Biochemist: The target is an Acidobacteriaceae cAMP-binding domain, of the kind found in CRP or the regulatory subunits of cAMP-dependent protein kinases.

Target sequence: MQSGAGSLTTFQNTLLSHLPVDSIERLQLVKIELPLKREIEFPGDEIRYLFFLEAGAASMTTTFHDGKQVEVALCGSEAVLGASFLMGTRRSLNRVYMQIAGYGYRTKSAVAADEFKLHGEFHRLILRHNQTQFIQSAQTAGCNARHPIQQRLARWLLLCDDRVQGGPIRLAQESIADMLGSRRTSVSIEAGKLQKSGLISYKRGKILITDRRGLEAAACECYAAVRNDAQRYADDNWDLERPIPRTATRGAKGEPALNRRNCE

Starting nanobody: EVQLLESGGGEVQPGGSLRLSCAASGFTYRILRSSWYRQAPGKQREWVSVILRSGETYYAESVKGRFTISRDNAKNTLYLQMSSLRAEDTAVYYCAKLVPIRPLYAKTYWGQGTLVTVKP

Modelled complex:
Amino acid sequence: MQSGAGSLTTFQNTLLSHLPVDSIERLQLVKIELPLKREIEFPGDEIRYLFFLEAGAASMTTTFHDGKQVEVALCGSEAVLGASFLMGTRRSLNRVYMQIAGYGYRTKSAVAADEFKLHGEFHRLILRHNQTQFIQSAQTAGCNARHPIQQRLARWLLLCDDRVQGGPIRLAQESIADMLGSRRTSVSIEAGKLQKSGLISYKRGKILITDRRGLEAAACECYAAVRNDAQRYADDNWDLERPIPRTATRGAKGEPALNRRNCE
Amino acid sequence: EVQLLESGGGEVQPGGSLRLSCAASGFTYRILRSSWYRQAPGKQREWVSVILRSGETYYAESVKGRFTISRDNAKNTLYLQMSSLRAEDTAVYYCAKLVPIRPLYAKTYWGQGTLVTVKP
């Protein structure tokens, strides 16, 4: 959270923004542009770097022998790519590539490992990040097995919309089909239905969410589940067992006051 | 604290015009999209119009050509200019603003609404 003396808030990445200045310096971060489709990890390749996104988002996919793939996590500025190296995974098991263009910082995996061994804030935050990523992937696995494609498409579009900073989502419908593990034609039909209902506008590989509330209503419960977990990860209270401060009165969304989450 | 306050509702004759305003305060994050929704008695809330951070605008088919969304960033105010009003436009109109919440999700804030009545 607190940068060094004389610095403004310099990081958009959640983990980097919470690190002490000494940890930032030891990581030897290099700023890097991350255009659409930039490969970050490929199955079987050695993990040489960790990446900390400032903007944009990466898709983590499972790739199968027939060349098909399914997204198991969408990772934005809350995430660290390559963190499995710190858990003992030397070679990537998943493909990771930029789904939404952006930029960020990278560090060498060996340098990250040295900082991780200090068991300081970097260590703690990496473990918390890994738990959040596990939760997203577990929810996605259940969602893909239980929920119909239109609901999953709405979920995926909302997760992307959270990461495009108000702009359109730039990708082809075939790419969406890969992310959902679905046939291109099925995705095209369901996207058409969402557009006819006034929820999205899709033209020439760009999707704009026009009626965000309506799309939230069309999504499965899994969008909220993933979003709420990401919020807990970002909350300054994540490392404490105390109740999260909430007033008796709810905000505009009306969260229940009777939840015993209290204090002022 | 985030607040959205709509005004400008009222009664109008068919074919008439009204301009709705939504004053915003307390936002600490950049606003990604600003929208108008409406809810007629006994019906679900429906989307009317959106203006993006870029200034691009979009409209529901039922209001296209008759309603214009705009904003004044200096006054933190969103507008909906309504013309050629019809009985079916009678509804409570709500201002909605989408903002990013760190680390990564977006949250919609809603106003309390302003009533527009188009008399038969």

Structural biologist: Nothing here is measured; all structures and effects on binding are computed predictions.

Biochemist: With each chain numbered sequentially, the first step changes the binder's R to L at position 102, in CDR3. The arginine only grazes target Q231 and A234. Is that positive, negative, or null for affinity?

Structural biologist: Null, by prediction, so the parent sequence stays. Leucine rests against target Q231, apparently trading one minor contact for another.

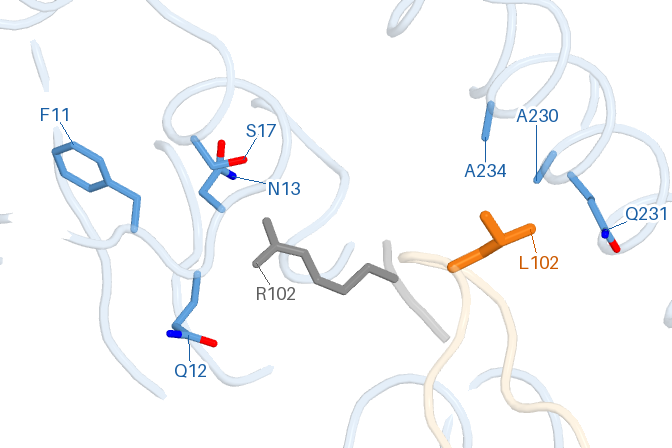
R to L at binder position 102, with the old side chain gray, the new one orange, and target residues including Q231 and A234 blue. Here and below, any dashes link polar atoms that lie close in one sampled model; the text counts only contacts that most of the models share.

Biochemist: Binder R33, in CDR1, forms a salt bridge with target D161 but lies near target R212, a like charge. What happens with R to N at position 33?

Structural biologist: Predicted binding deteriorates, and we keep arginine. No reliable pose emerges, but a short, neutral asparagine presumably cannot replace the salt bridge.

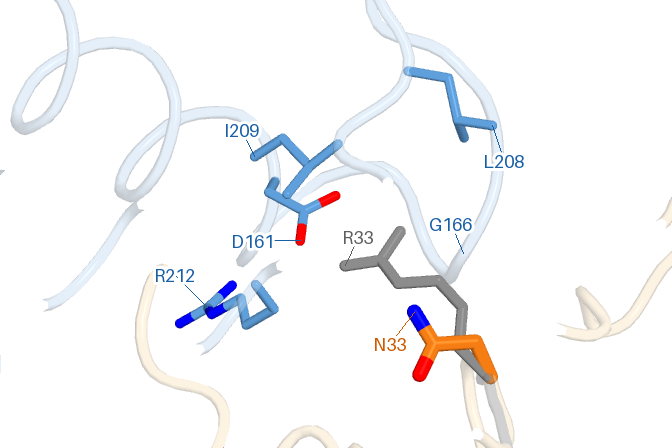
R to N at binder position 33, overlaid on the parent pose near target D161 and R212.

Biochemist: Binder Y58, in CDR2, touches target L208 and T210, while Y105, in CDR3, meets the target helix at R227 and Q231. After Y to Q at position 58 and Y to F at position 105, how well does it bind?

Structural biologist: Far less well, the predictions say, so neither is kept. The pose is uncertain, and the cost could come from losing the ring at 58, the hydroxyl at 105, or both.

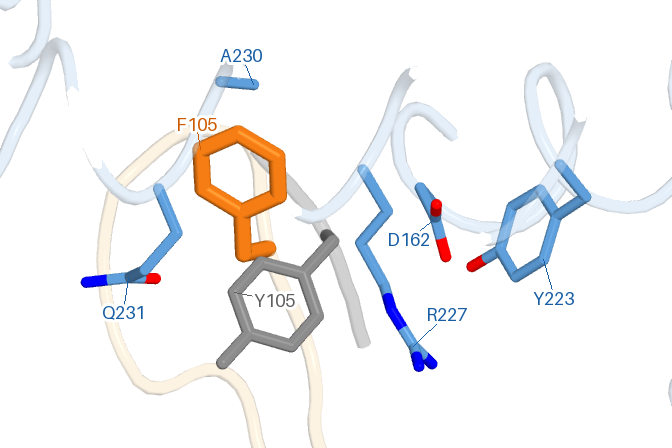
Y to F at binder position 105, overlaid on the parent pose near target R227 and Q231.

Biochemist: Take R to Y at position 33, the partner of target D161, with A to W at position 106, where CDR3 brushes target D162 and R212. Positive, negative, or null?

Structural biologist: Strongly negative, as modelled, and both are dropped. There is no dependable pose to explain it, though a lost charge pair and crowding by tryptophan are each plausible.

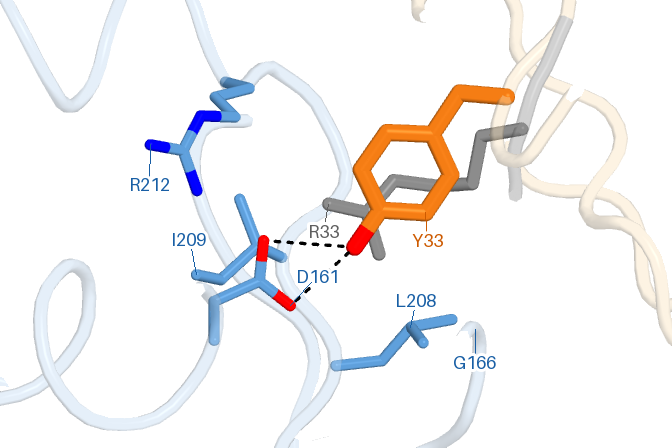
R to Y at binder position 33, near target D161, I209 and R212.

Biochemist: What happens when that lightly touching alanine changes alone, A to L at position 106?

Structural biologist: Predicted binding improves greatly, and this becomes the parent sequence. Leucine lies against target D162 and R212, probably filling space that alanine leaves empty; even charged residues offer carbon atoms for packing. The binder also shifts, so its framework W47 reaches target G198 and its R102 forms a salt bridge with target D235.

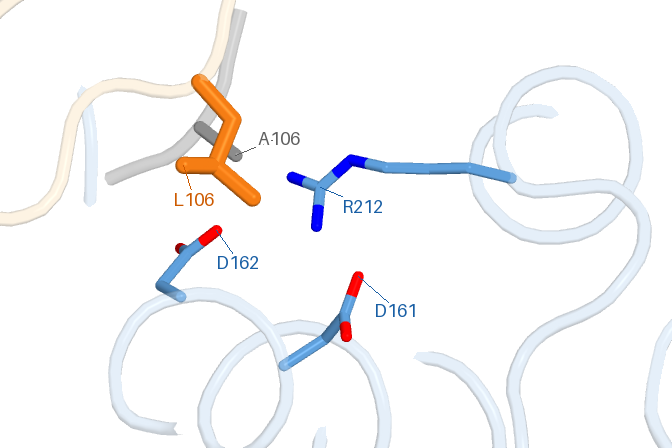
A to L at binder position 106, near target D161, D162 and R212.

Biochemist: Binder R33 now pairs with target D161 and hydrogen-bonds to the backbone of target I209, while binder R102 has its new bridge. After R to K at position 33 and R to A at position 102, how well does it bind?

Structural biologist: Much less well, by prediction, so both arginines stay. Lysine keeps the backbone bond and touches target G166, while alanine only skims target Q165 and A234. Both salt bridges vanish, which likely explains the drop, though their shares are unknown.

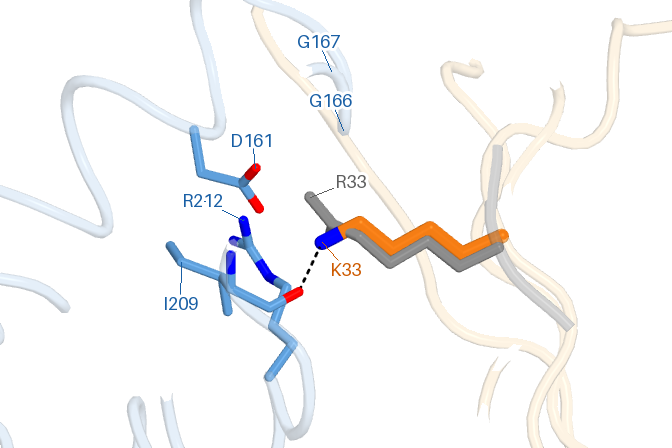
R to K at binder position 33, near target D161, G166 and I209.

Biochemist: Binder L32, in CDR1, sits against the target loop at Q165 and G166. How would you rate L to Q at position 32 with R to L at position 102, the partner of target D235?

Structural biologist: Strongly negative for predicted affinity; neither carries forward. Glutamine touches only target G166, and leucine 102 finds no lasting contact. The change at 102 may matter now that there is a bridge to lose, but glutamine could contribute too.

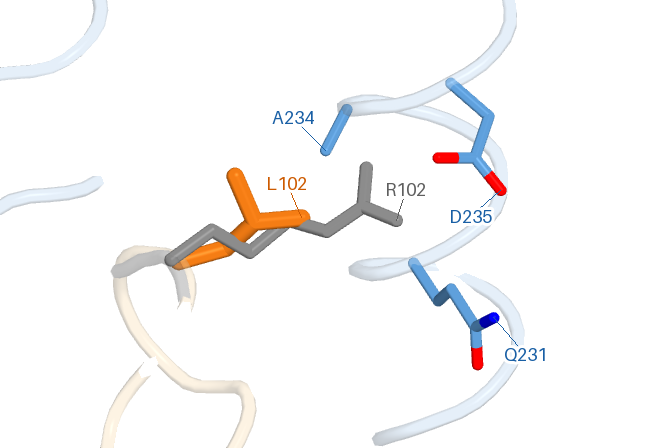
R to L at binder position 102, near target Q231, A234 and D235.

Biochemist: Binder R53, in CDR2, has no consistent contact with the target. What happens with R to A at position 53?

Structural biologist: Computed binding improves, and alanine joins the parent sequence. It makes no consistent contact either, and binder L104 loses one with target D162, so the contacts don't explain the gain.

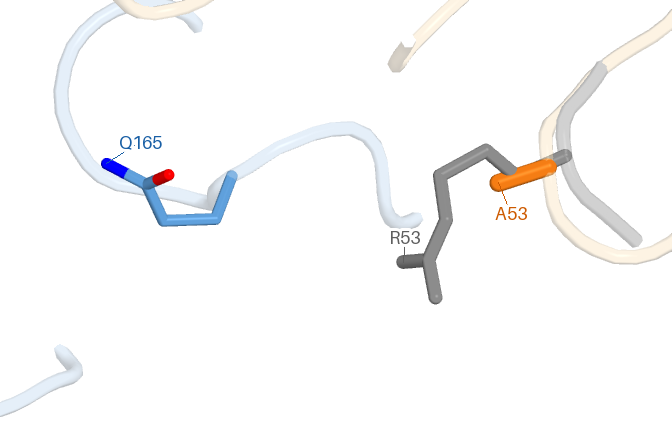
R to A at binder position 53, near target Q165.

Biochemist: Back to the arginine bridging to target D235. After R to N at position 102 alone, how well does the nanobody bind?

Structural biologist: It is expected to bind less well, so arginine stays. Asparagine merely brushes target Q231, A234 and D235, which suggests that a polar group cannot stand in for the charge.

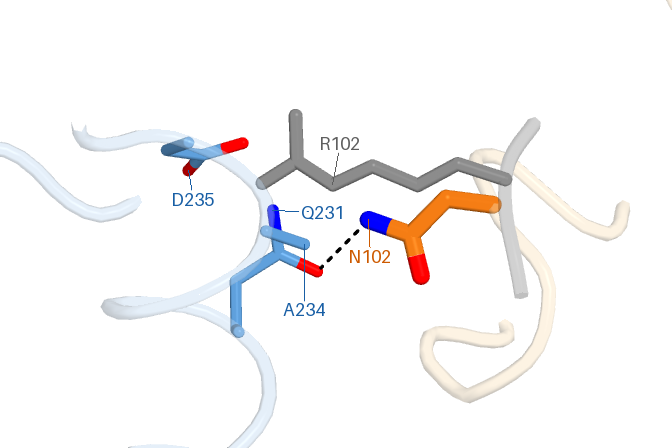
R to N at binder position 102, near target Q231, A234 and D235.

Biochemist: In CDR3, P103 grazes target Q12, T14 and S77, and L106 presses on target D162 and R212. Rate P to L at position 103 with L to I at position 106.

Structural biologist: Negative, as predicted, and the parent sequence stands. Leucine 103 makes only glancing contacts, and isoleucine keeps target R212 but loses D162. Branching nearer the backbone may fit less well, or losing proline may loosen the loop.

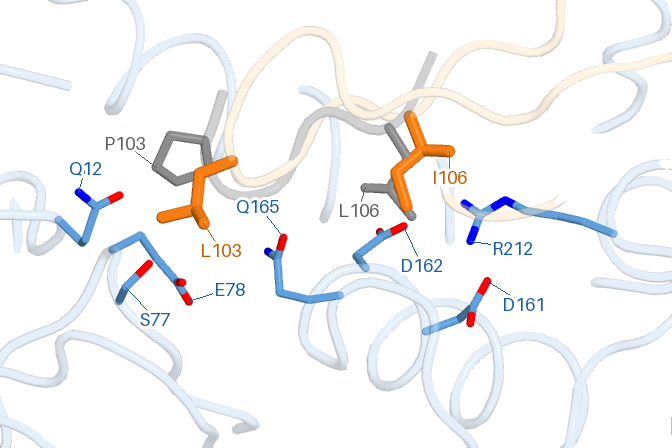
P to L at binder position 103 and L to I at 106, near target S77, E78, D162 and R212.

Biochemist: What happens when the partner of target D235 becomes aromatic, R to Y at position 102?

Structural biologist: Modelled binding deteriorates sharply, so we retain arginine. Tyrosine holds no stable contact with the target. As with asparagine, the missing salt bridge is the likely cost.

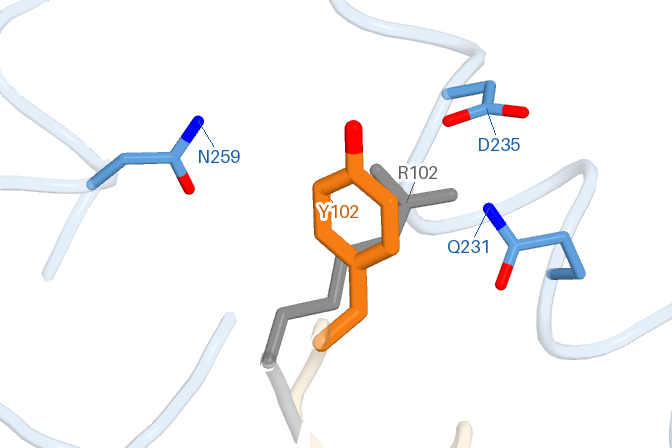
R to Y at binder position 102, near target Q231 and D235.

Biochemist: Binder L52, in CDR2, leans on L208 in a target strand. After L to K at position 52, how well does it bind?

Structural biologist: Far less well, by prediction, and lysine is dropped. The binder cannot be placed with confidence, but a charge probably suits that hydrophobic contact poorly.

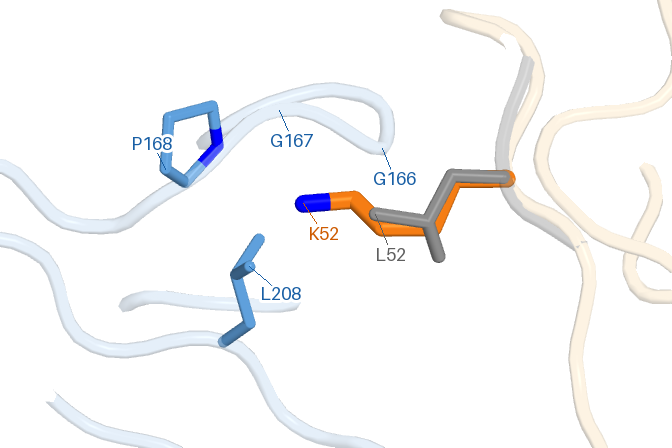
L to K at binder position 52, overlaid on the parent pose near target P168 and L208.

Biochemist: Now take L to Y at position 52, beside target L208, and L to F at position 104, where CDR3 touches target E78 and R163. Positive, negative, or null?

Structural biologist: Positive for predicted affinity, and both enter the parent sequence. Tyrosine keeps target L208 and extends over G166, G167 and P168; phenylalanine keeps target E78 and R163 and adds A230. The pose shifts: binder Y37 trades its hydrogen bond with target D211 for the T210 backbone, and binder R33 loses its bond to target I209. The rings probably cover more surface, but neither can be credited alone.

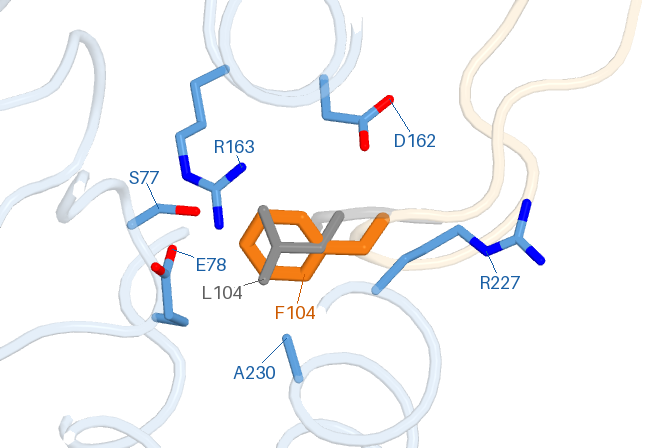
L to F at binder position 104, near target E78, R163 and A230.

Biochemist: Binder Y58 now nestles among target P168, K203, K206 and L208. What happens with Y to F at position 58?

Structural biologist: Predicted binding stays level, so tyrosine remains. Phenylalanine touches the same residues, suggesting that the hydroxyl adds little.

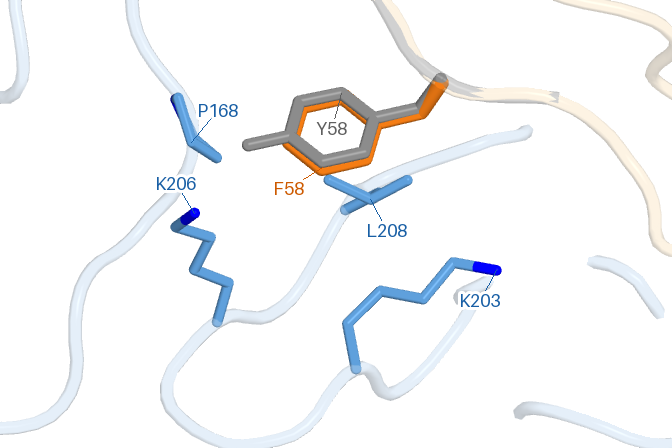
Y to F at binder position 58, with the parent overlaid on the new pose, near target P168, K203, K206 and L208.

Biochemist: Binder S54, in CDR2, hydrogen-bonds to the backbone of target G166. After S to G at position 54, plus Y to V at position 58 to replace that same ring, how well does it bind?

Structural biologist: Less well, as computed, and neither is kept. The binder shifts, glycine has no persistent contact, and valine touches only target T210. Lost hydrogen bonds, a looser loop or the missing ring could be responsible.

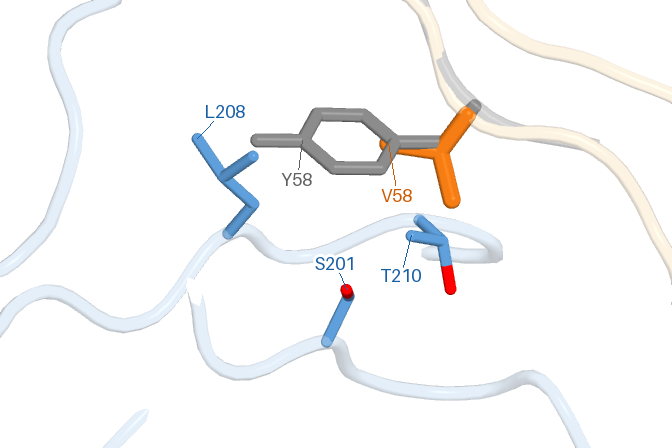
Y to V at binder position 58, with the parent overlaid on the new pose, near target L208 and T210.

Biochemist: Binder R33 still pairs with target D161. How would you rate R to Y at position 33 by itself?

Structural biologist: Strongly negative in the predictions, so arginine stays. Tyrosine lies against target R212, the salt bridge is gone, and binder W47, S54 and Y58 lose contacts too. Arginine seems to anchor the wider interface.

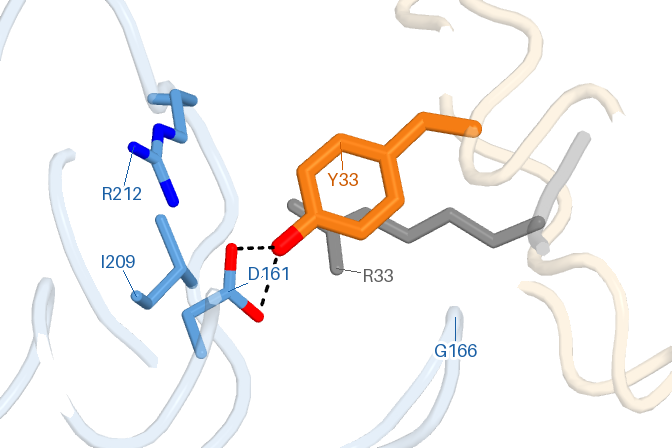
R to Y at binder position 33, near target D161, G166 and R212.

Biochemist: Which design comes out best overall?

Structural biologist: The one with L to Y at position 52, R to A at 53, L to F at 104 and A to L at 106. Its interface is confidently modelled, and it is predicted to bind far better than the start.

Its sequence is: EVQLLESGGGEVQPGGSLRLSCAASGFTYRILRSSWYRQAPGKQREWVSVIYASGETYYAESVKGRFTISRDNAKNTLYLQMSSLRAEDTAVYYCAKLVPIRPFYLKTYWGQGTLVTVKP

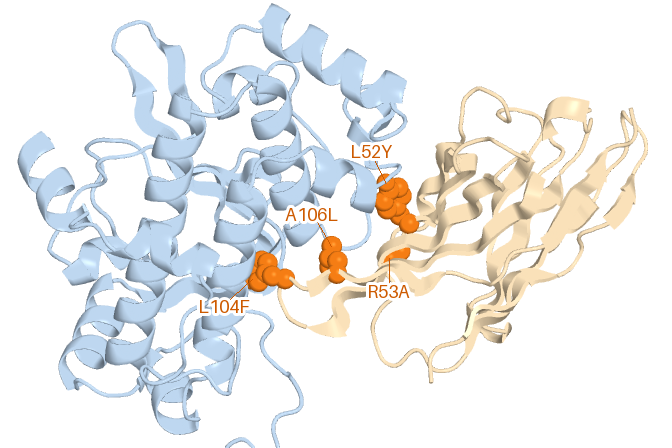
The final complex, with the target pale blue, the binder pale orange, and side chains that differ from the start as orange spheres.

Biochemist: So what does this target want from a binder?

Structural biologist: The predictions favor arginines at binder positions 33 and 102, paired with target D161 and D235, and leucine at 106 against target R212. They favor aromatic rings at binder positions 52 and 58, around target P168 and L208, and at 104, beside target E78 and R163, though the rings at 52 and 104 are supported only as a pair. Tyrosine or phenylalanine serves at 58, and alanine is preferred to arginine at 53. Binder L32 and S54 hold the target's G166 loop, while framework Y37 and W47 rest on target T210.

They disfavor replacing either bridging arginine, putting lysine at binder position 52 and, less certainly, removing the ring at 58.